# Side-chain replacements in a nanobody against a plasmid stabilisation protein

The starting design is a nanobody whose three binding loops lie across strands and helices of a bacterial plasmid stabilisation system protein.

Target: MYLVELMPKAIKDLKNIPKPQARKIVDKIQVLENGLTGNIKKLTNFSPEYRLRIGNYRVLFEIEDHTILIYRVLHRKTAYTQR

Starting design: QVQLQESGGGLVQAGGSLRLSCTTSGRSRGPLAISWFRQAPGEEREFVGAIDEIFGNTYYADSVKGRFTISRDNAKNTFYLQMNSLKTEDTAVYYCAAITSLNYDPLPDVDYWGQGTQVTVSS

Predicted starting complex, target first:
């Protein structure tokens, strides 16, 4: 069982996403409290180390002890342009 | 960790208004909700209202609905409780509280408490 918490920038990311899509993303992020399920990839030599894919969005997170820390919620297009 | 500090309490006559502030600091995690609670002597803490950070929804206890308003100043990491049409039964210590996790009971499950500020409503 994980606690799922959001970094301030992840909250700002979600506020800029249309409410219906943001609600779906938050629901999927909340499921992580039960375990690392879904389309998750561990990223080599990258911080945050983990990426959860939800449609066109990517959730970047870390795990510290039993807490999942959500750092960013980025649209696939935005994540590409911020490389 | 989130640190919470309330201010703005004091003595006010019934029918009057008062605005409380809650300043957040030490934030390695953003709060998902900020709530206000109150406690009169010899009673349990009572939910007053809350604001959801992501979606902006506000919630109020029936006893304060229409009289109290929660708002936020993003630039100052400050949340407000505007209390209008105050009654003597509003006399209490008021606490702000933060919920920082997405676990399923966000409004009654408070992760962090402020130290409280006294509001006294005289007749």
């Amino acid at each position: 069982m994980y606690l799922v918490e959001l970094m301030p920038k992840a909250i700002k990311d979600l506020k800029n996403i249309p409410k219906p899509q943001a609600r779906k993303i938050v629901d999927k992020i909340q499921v992580l409290e039960n375990g690392l399920t879904g389309n998750i990839k561990k990223l080599t030599n990258f911080s945050p180390e983990y990426r959860l894919r939800i449609g066109n969005y990517r959730v970047l997170f870390e795990i510290e002890d039993h807490t999942i820390l959500i750092y960013r919620v980025l649209h696939r297009k935005t994540a590409y342009t911020q490389r | 960790q989130v640190q919470l500090q309330e201010s703005g309490g004091g003595l006010v006559q019934a029918g009057g208004s008062l605005r409380l502030s809650c300043t957040t600091s030490g934030r390695s995690r953003g709060p998902l909700a900020i709530s206000w609670f109150r406690q009169a002597p010899g009673e349990e803490r009572e939910f007053v209202g809350a604001i959801d950070e992501i979606f902006g929804n506000t919630y109020y206890a029936d006893s304060v609905k229409g009289r109290f308003t929660i708002s936020r100043d993003n630039a100052k990491n400050t949340f407000y409780l505007q209390m209008n049409s105050l009654k003597t039964e509003d006399t209490a210590v008021y606490y702000c509280a933060a919920i920082t996790s997405l676990n399923y009971d966000p409004l009654p499950d408070v992760d962090y408490w402020g130290q409280g500020t006294q509001v006294t409503v005289s007749s």

Numbering runs sequentially along each chain, not by an antibody scheme. CDR1 and CDR3 meet the target strand spanning Leu3 to Leu6, CDR3 also reaches a helix, and CDR2 rests on the helical surface from Leu14 to Val26. All structures and effects on binding here are computed predictions, not laboratory measurements. Each design is made from, and compared with, the best so far, called the incumbent.

## Phe55→Tyr

What does adding a hydroxyl to this CDR2 ring do?

Prediction: Phe55→Tyr is predicted to impair binding greatly. The phenylalanine rests against target Ala22, Arg23 and Val26, and its backbone hydrogen-bonds to Lys19. The variant cannot be placed reliably; perhaps the hydroxyl crowds this patch. The starting design remains the incumbent.

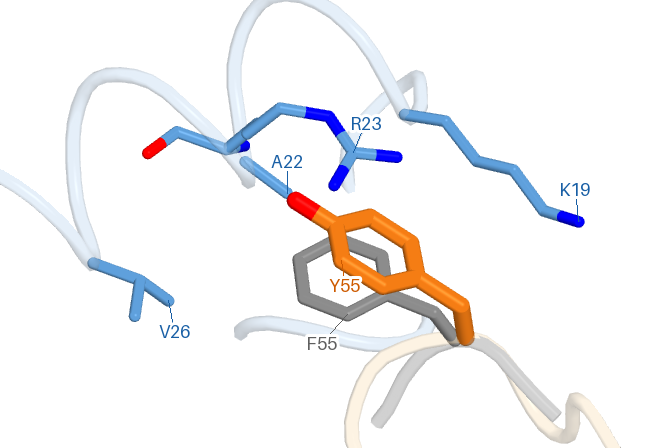
Phe55→Tyr overlaid on the incumbent's pose, with the old side chain gray, the new orange, and target Lys19, Ala22, Arg23 and Val26 blue. In every panel, a dashed line is a polar contact in that particular model; some don't hold up in repeat predictions, and the text doesn't count them.

## Ser28→Gly and Glu53→Asp

How do shorter side chains in CDR1 and CDR2 fare?

Prediction: The pair is predicted to destabilize the complex severely. Binder Ser28 only grazes target Met7 and Pro8, whereas Glu53 forms a salt bridge with target Lys15. No dependable pose emerges. Aspartate may not reach the lysine, though neither replacement is tested alone.

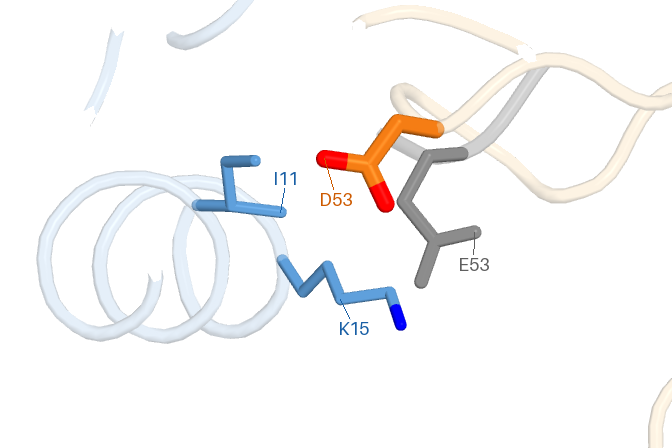
Glu53→Asp overlaid near target Ile11 and Lys15.

## Gly30→Tyr

What happens when a CDR1 glycine becomes aromatic?

Prediction: With Gly30→Tyr, the nanobody is predicted to bind worse. The glycine shares a backbone hydrogen bond with target Leu6. A ring could obstruct that close approach, although the new arrangement is uncertain.

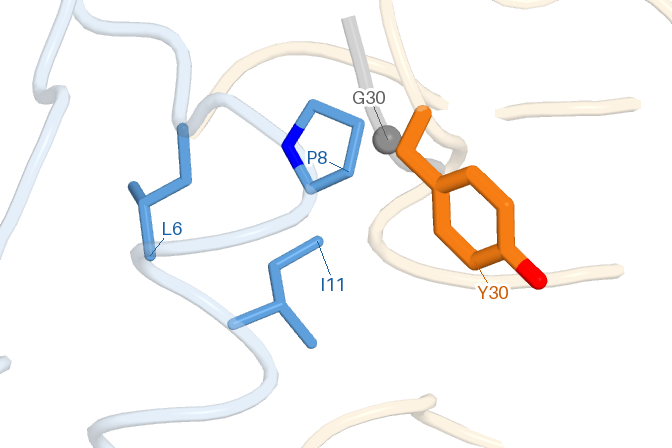
Gly30→Tyr beside target Leu6, Pro8 and Ile11.

## Ile54→Gln

How does an amide compare with a hydrocarbon in CDR2?

Prediction: Ile54→Gln is predicted to impair binding sharply. Isoleucine lies against target Leu14. Glutamine's contacts are unresolved, but its polar end probably suits that nonpolar neighbor poorly.

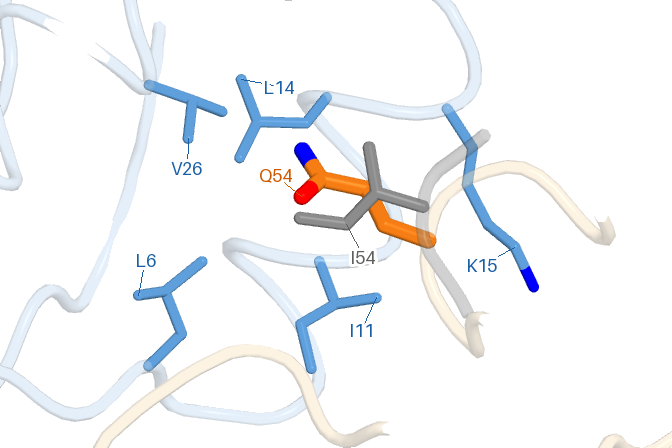
Ile54→Gln overlaid near target Ile11, Leu14 and Lys15.

## Glu53→Ser

What follows from making this CDR2 residue small and neutral?

Prediction: The Glu53→Ser design is predicted to bind far worse. Its placement is unreliable, but serine lacks the charge for glutamate's salt bridge to target Lys15, a likely cause.

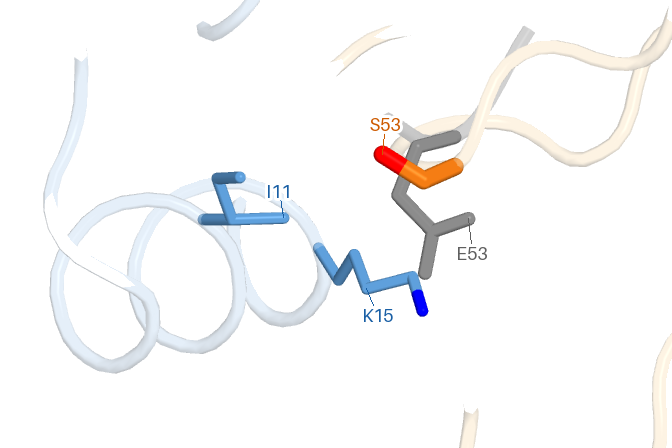
Glu53→Ser overlaid near target Ile11 and Lys15.

## Thr100→Arg

What does a positive charge at this CDR3 position do?

Prediction: Thr100→Arg is predicted to destabilize the complex. Threonine hydrogen-bonds to target Glu5. Arginine could in principle pair with that acid, yet no trustworthy pose results, so it may be too long for the space.

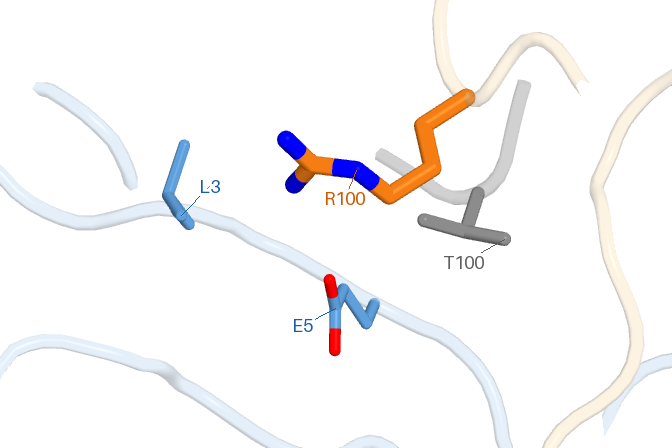
Thr100→Arg overlaid near target Leu3 and Glu5.

## Glu53→Ile

How does a hydrophobic residue fare in place of the CDR2 acid?

Prediction: Glu53→Ile is predicted to impair binding heavily. Glutamate both leans on target Lys15 and pairs with its charge. Isoleucine's contacts cannot be assigned, but with aspartate and serine also ranking poorly, the position seems to need charge and reach together.

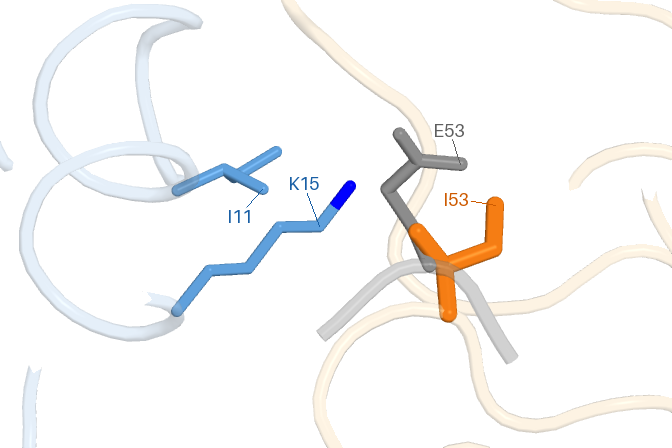
Glu53→Ile beside target Ile11 and Lys15.

## Arg29→Lys and Asn103→Leu

What comes of a different base in CDR1 and a leucine in CDR3?

Prediction: This design is predicted to bind much worse. Binder Arg29 forms salt bridges with target Glu5 and Glu64 and touches Leu69. Binder Asn103 hydrogen-bonds to target Glu33 and the Tyr2 backbone. Either polar network could be disrupted, but the variant has no clear placement.

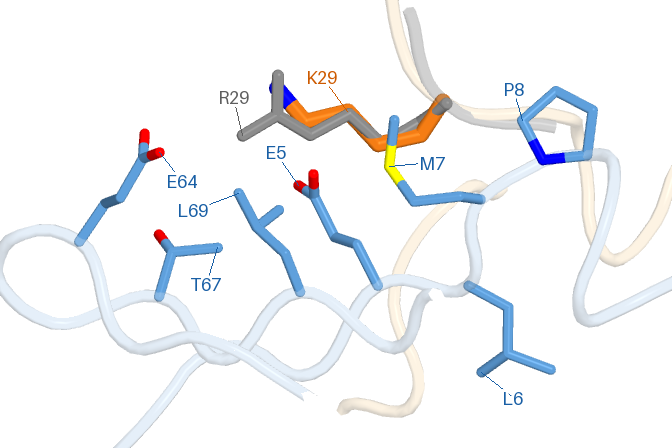
Arg29→Lys beside target Glu5, Glu64 and Leu69.

## Phe55→Gln and Ser101→Met

How do flexible side chains at these CDR2 and CDR3 sites fare?

Prediction: Together they are predicted to destabilize the complex greatly. Binder Ser101 only skims target Leu3 to Glu5, while Phe55 covers target Ala22, Arg23 and Val26. Losing the ring is a plausible cause, but the pose is uncertain and methionine may contribute.

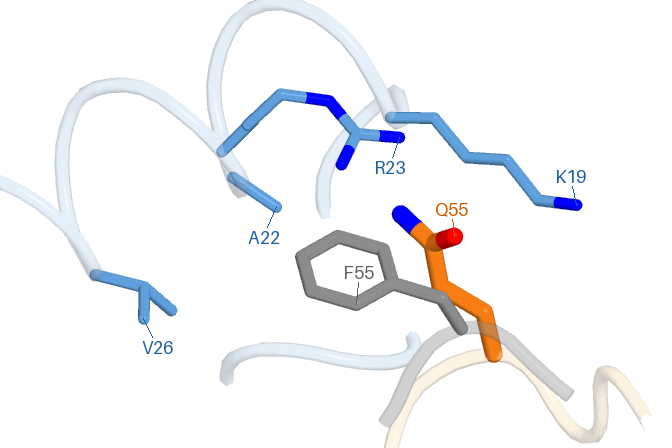
Phe55→Gln overlaid near target Ala22, Arg23 and Val26.

## Ile54→Pro and Asn103→Tyr

What do proline in CDR2 and tyrosine in CDR3 do?

Prediction: They are predicted to impair binding severely. At stake are Ile54's contact with target Leu14 and Asn103's hydrogen bonds to target Tyr2 and Glu33. Proline may distort its loop, or tyrosine may crowd its site; no reliable structure distinguishes these explanations.

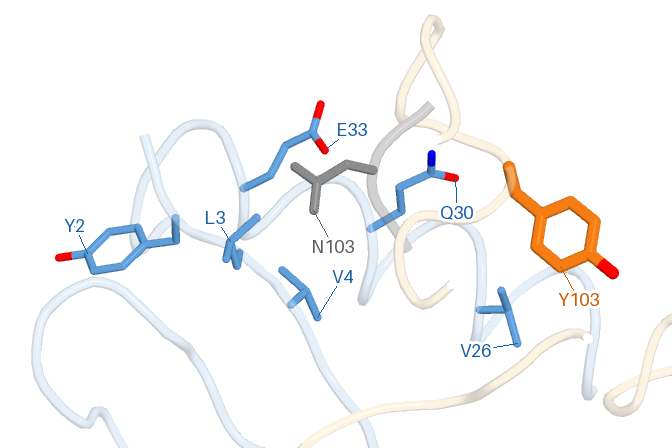
Asn103→Tyr overlaid near target Tyr2, Leu3 and Glu33.

## Ser101→Arg

What happens when this CDR3 serine becomes long and charged?

Prediction: Ser101→Arg is predicted to improve binding. Where serine hardly meets the target strand, arginine settles against Leu3. That packing may outweigh losses nearby: binder Leu102 gives up its contact with target Leu6 and its backbone hydrogen bond to Gln30, and binder Asn103 its bond to target Tyr2. This design replaces the start as incumbent.

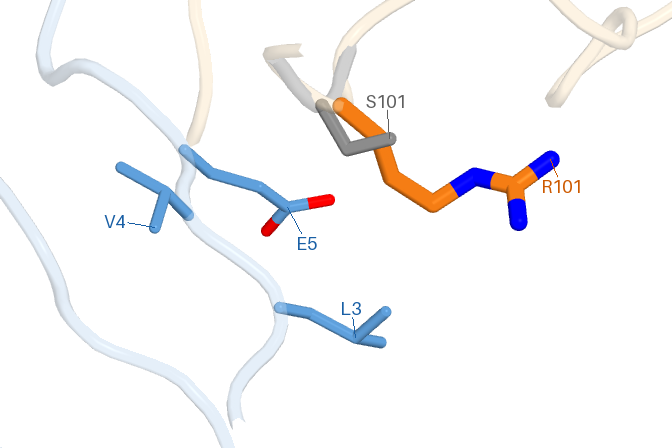
Ser101→Arg beside target Leu3, Val4 and Glu5.

## Asp52→Glu and Tyr104→Arg

How do a longer CDR2 acid and another CDR3 arginine fare?

Prediction: The pair is predicted to stabilize the complex. Binder position 52 has no lasting target contact before or after. Tyr104 only brushes target Gln30, whereas arginine lies against it and forms a salt bridge with target Glu33. Meanwhile binder Arg29 loses its bridge to target Glu64. The new charge pair may help, but neither replacement is isolated. Both carry forward.

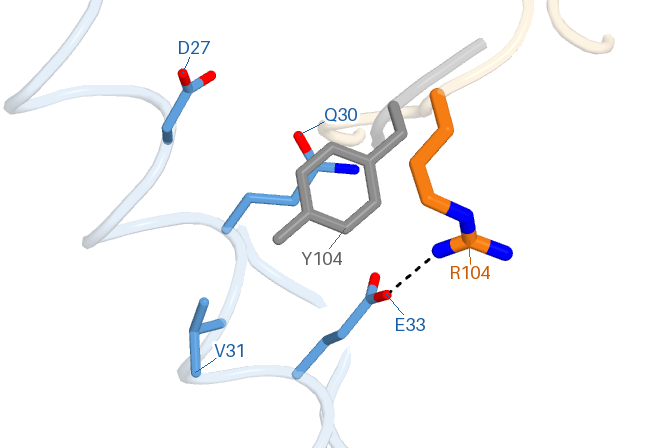
Tyr104→Arg beside target Gln30 and Glu33.

## Pro108→Lys

What does exchanging a CDR3 proline for lysine do?

Prediction: With Pro108→Lys, the nanobody is predicted to bind better. Neither residue steadily touches the target, so direct contacts do not explain this. Binder Asn103 gains packing and a hydrogen bond with target Gln30, possibly because the loop shifts. This becomes the incumbent.

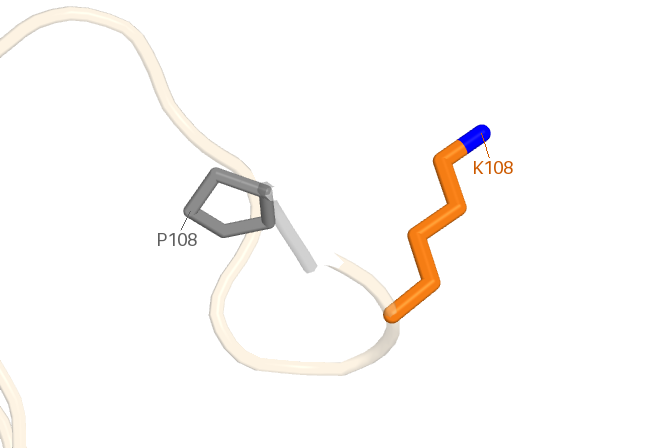
Pro108→Lys, with the old binder laid onto the new pose and no target residue close enough to draw.

## Leu102→Arg and Asn103→Asp

What comes of adjacent opposite charges in CDR3?

Prediction: These replacements are predicted to destabilize the complex drastically. Binder Leu102 nestles among target Val4, Leu6, Ile29 and Gln30, and Asn103 hydrogen-bonds to target Gln30. The variant's pose is unresolved. Burying arginine in a largely nonpolar pocket is probably costly, though aspartate may share the blame.

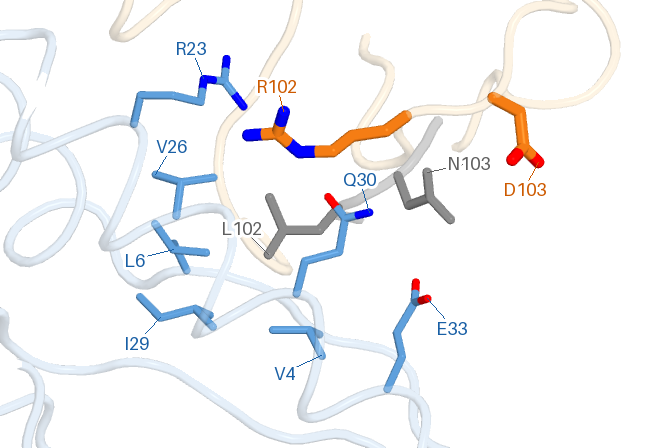
Leu102→Arg and Asn103→Asp overlaid near target Val4, Leu6, Ile29 and Gln30.

## Leu32→Val and Arg101→Lys

How do conservative replacements in CDR1 and CDR3 fare?

Prediction: They are predicted to leave binding about the same. Valine largely loses Leu32's packing against target Leu6 and Ile11. Lysine keeps the contacts Arg101 now makes with target Leu3 and Glu5, and adds a salt bridge to the latter. The effects may cancel, and the incumbent stays.

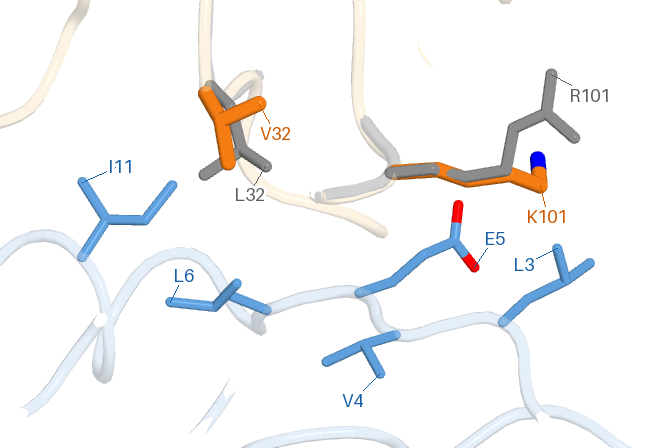
Leu32→Val and Arg101→Lys beside target Leu3, Glu5, Leu6 and Ile11.

## Leu102→Ile and Arg104→Tyr

What follows from a leucine isomer and a return to tyrosine in CDR3?

Prediction: This combination is predicted to improve binding. Ile102 keeps leucine's pocket contacts and backbone pairing with target Val4, adding contacts with target Val26 and Glu33 and a backbone hydrogen bond to Gln30. Binder Arg104 by now only grazes target Leu3 and Glu33, and tyrosine makes no steady contact.

Binder Arg101 loses its packing, and Asn103 its hydrogen bond to target Gln30. A better-filled pocket may compensate, though the two replacements cannot be separated. Both enter the incumbent.

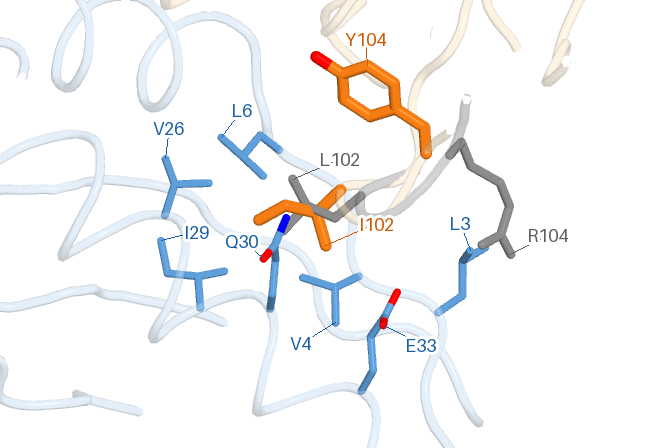
Leu102→Ile and Arg104→Tyr beside target Val4, Val26, Gln30 and Glu33.

## Leu32→Ile and Arg101→Gly

What do isoleucine in CDR1 and glycine in CDR3 do?

Prediction: The design is predicted to bind far worse. Leu32 rests on target Leu6 and Ile11, but isoleucine merely brushes Ile11. Binder position 101 skims the strand either way, and Asn103 gains contacts with target Gln30. Poorer packing or a floppier CDR3 may be responsible, but contacts alone do not explain so large a drop. Neither replacement is kept.

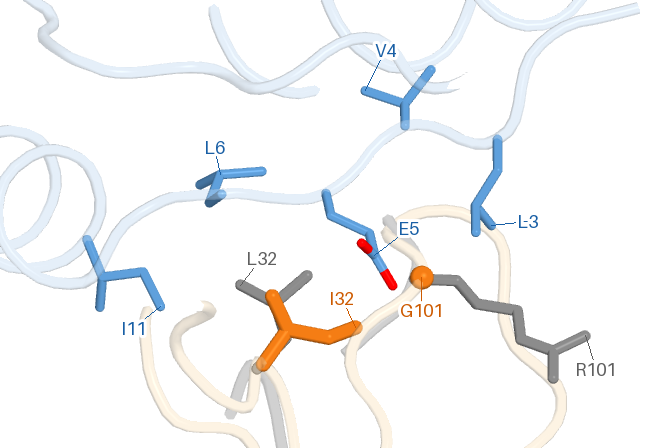
Leu32→Ile and Arg101→Gly beside target Leu3, Glu5, Leu6 and Ile11.

## What the predictions favor

The best design overall carries Asp52→Glu, Ser101→Arg, Leu102→Ile and Pro108→Lys. It is predicted to bind far better than the start, with a confidently modelled interface.

Final design: QVQLQESGGGLVQAGGSLRLSCTTSGRSRGPLAISWFRQAPGEEREFVGAIEEIFGNTYYADSVKGRFTISRDNAKNTFYLQMNSLKTEDTAVYYCAAITRINYDPLKDVDYWGQGTQVTVSS

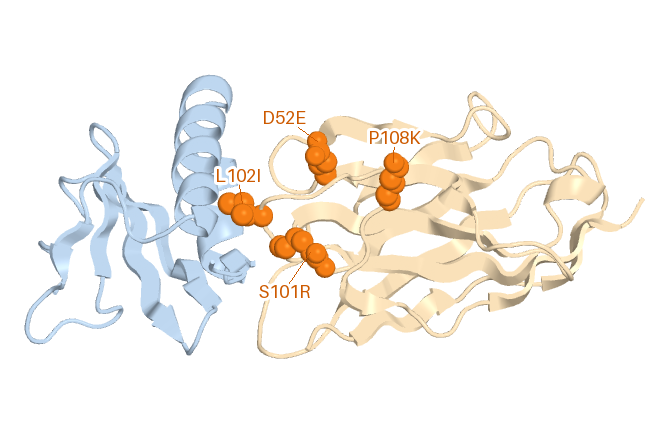
The final complex, with the target pale blue, the binder pale orange, and side chains that differ from the start as orange spheres.

The predictions favor closely fitted nonpolar side chains: binder Leu32 against target Leu6 and Ile11, binder Ile54 against target Leu14, binder Phe55 on the helix, and binder Ile102 between strand and helix. Around these, they favor glutamate at 53 for target Lys15, threonine at 100 for target Glu5, and glycine at 30 for backbone pairing. Binder Arg29 and Asn103 also supply polar contacts, though they are varied only alongside other positions. Arginine is preferred over serine at 101, and lysine over proline at 108.

They disfavor shortening or neutralizing the binder's acid at 53, adding polarity at 54 or 55, and adding bulk at 30 or 100. On the weaker evidence of paired replacements, they also argue against charge at 102 and against combining isoleucine at 32 with glycine at 101.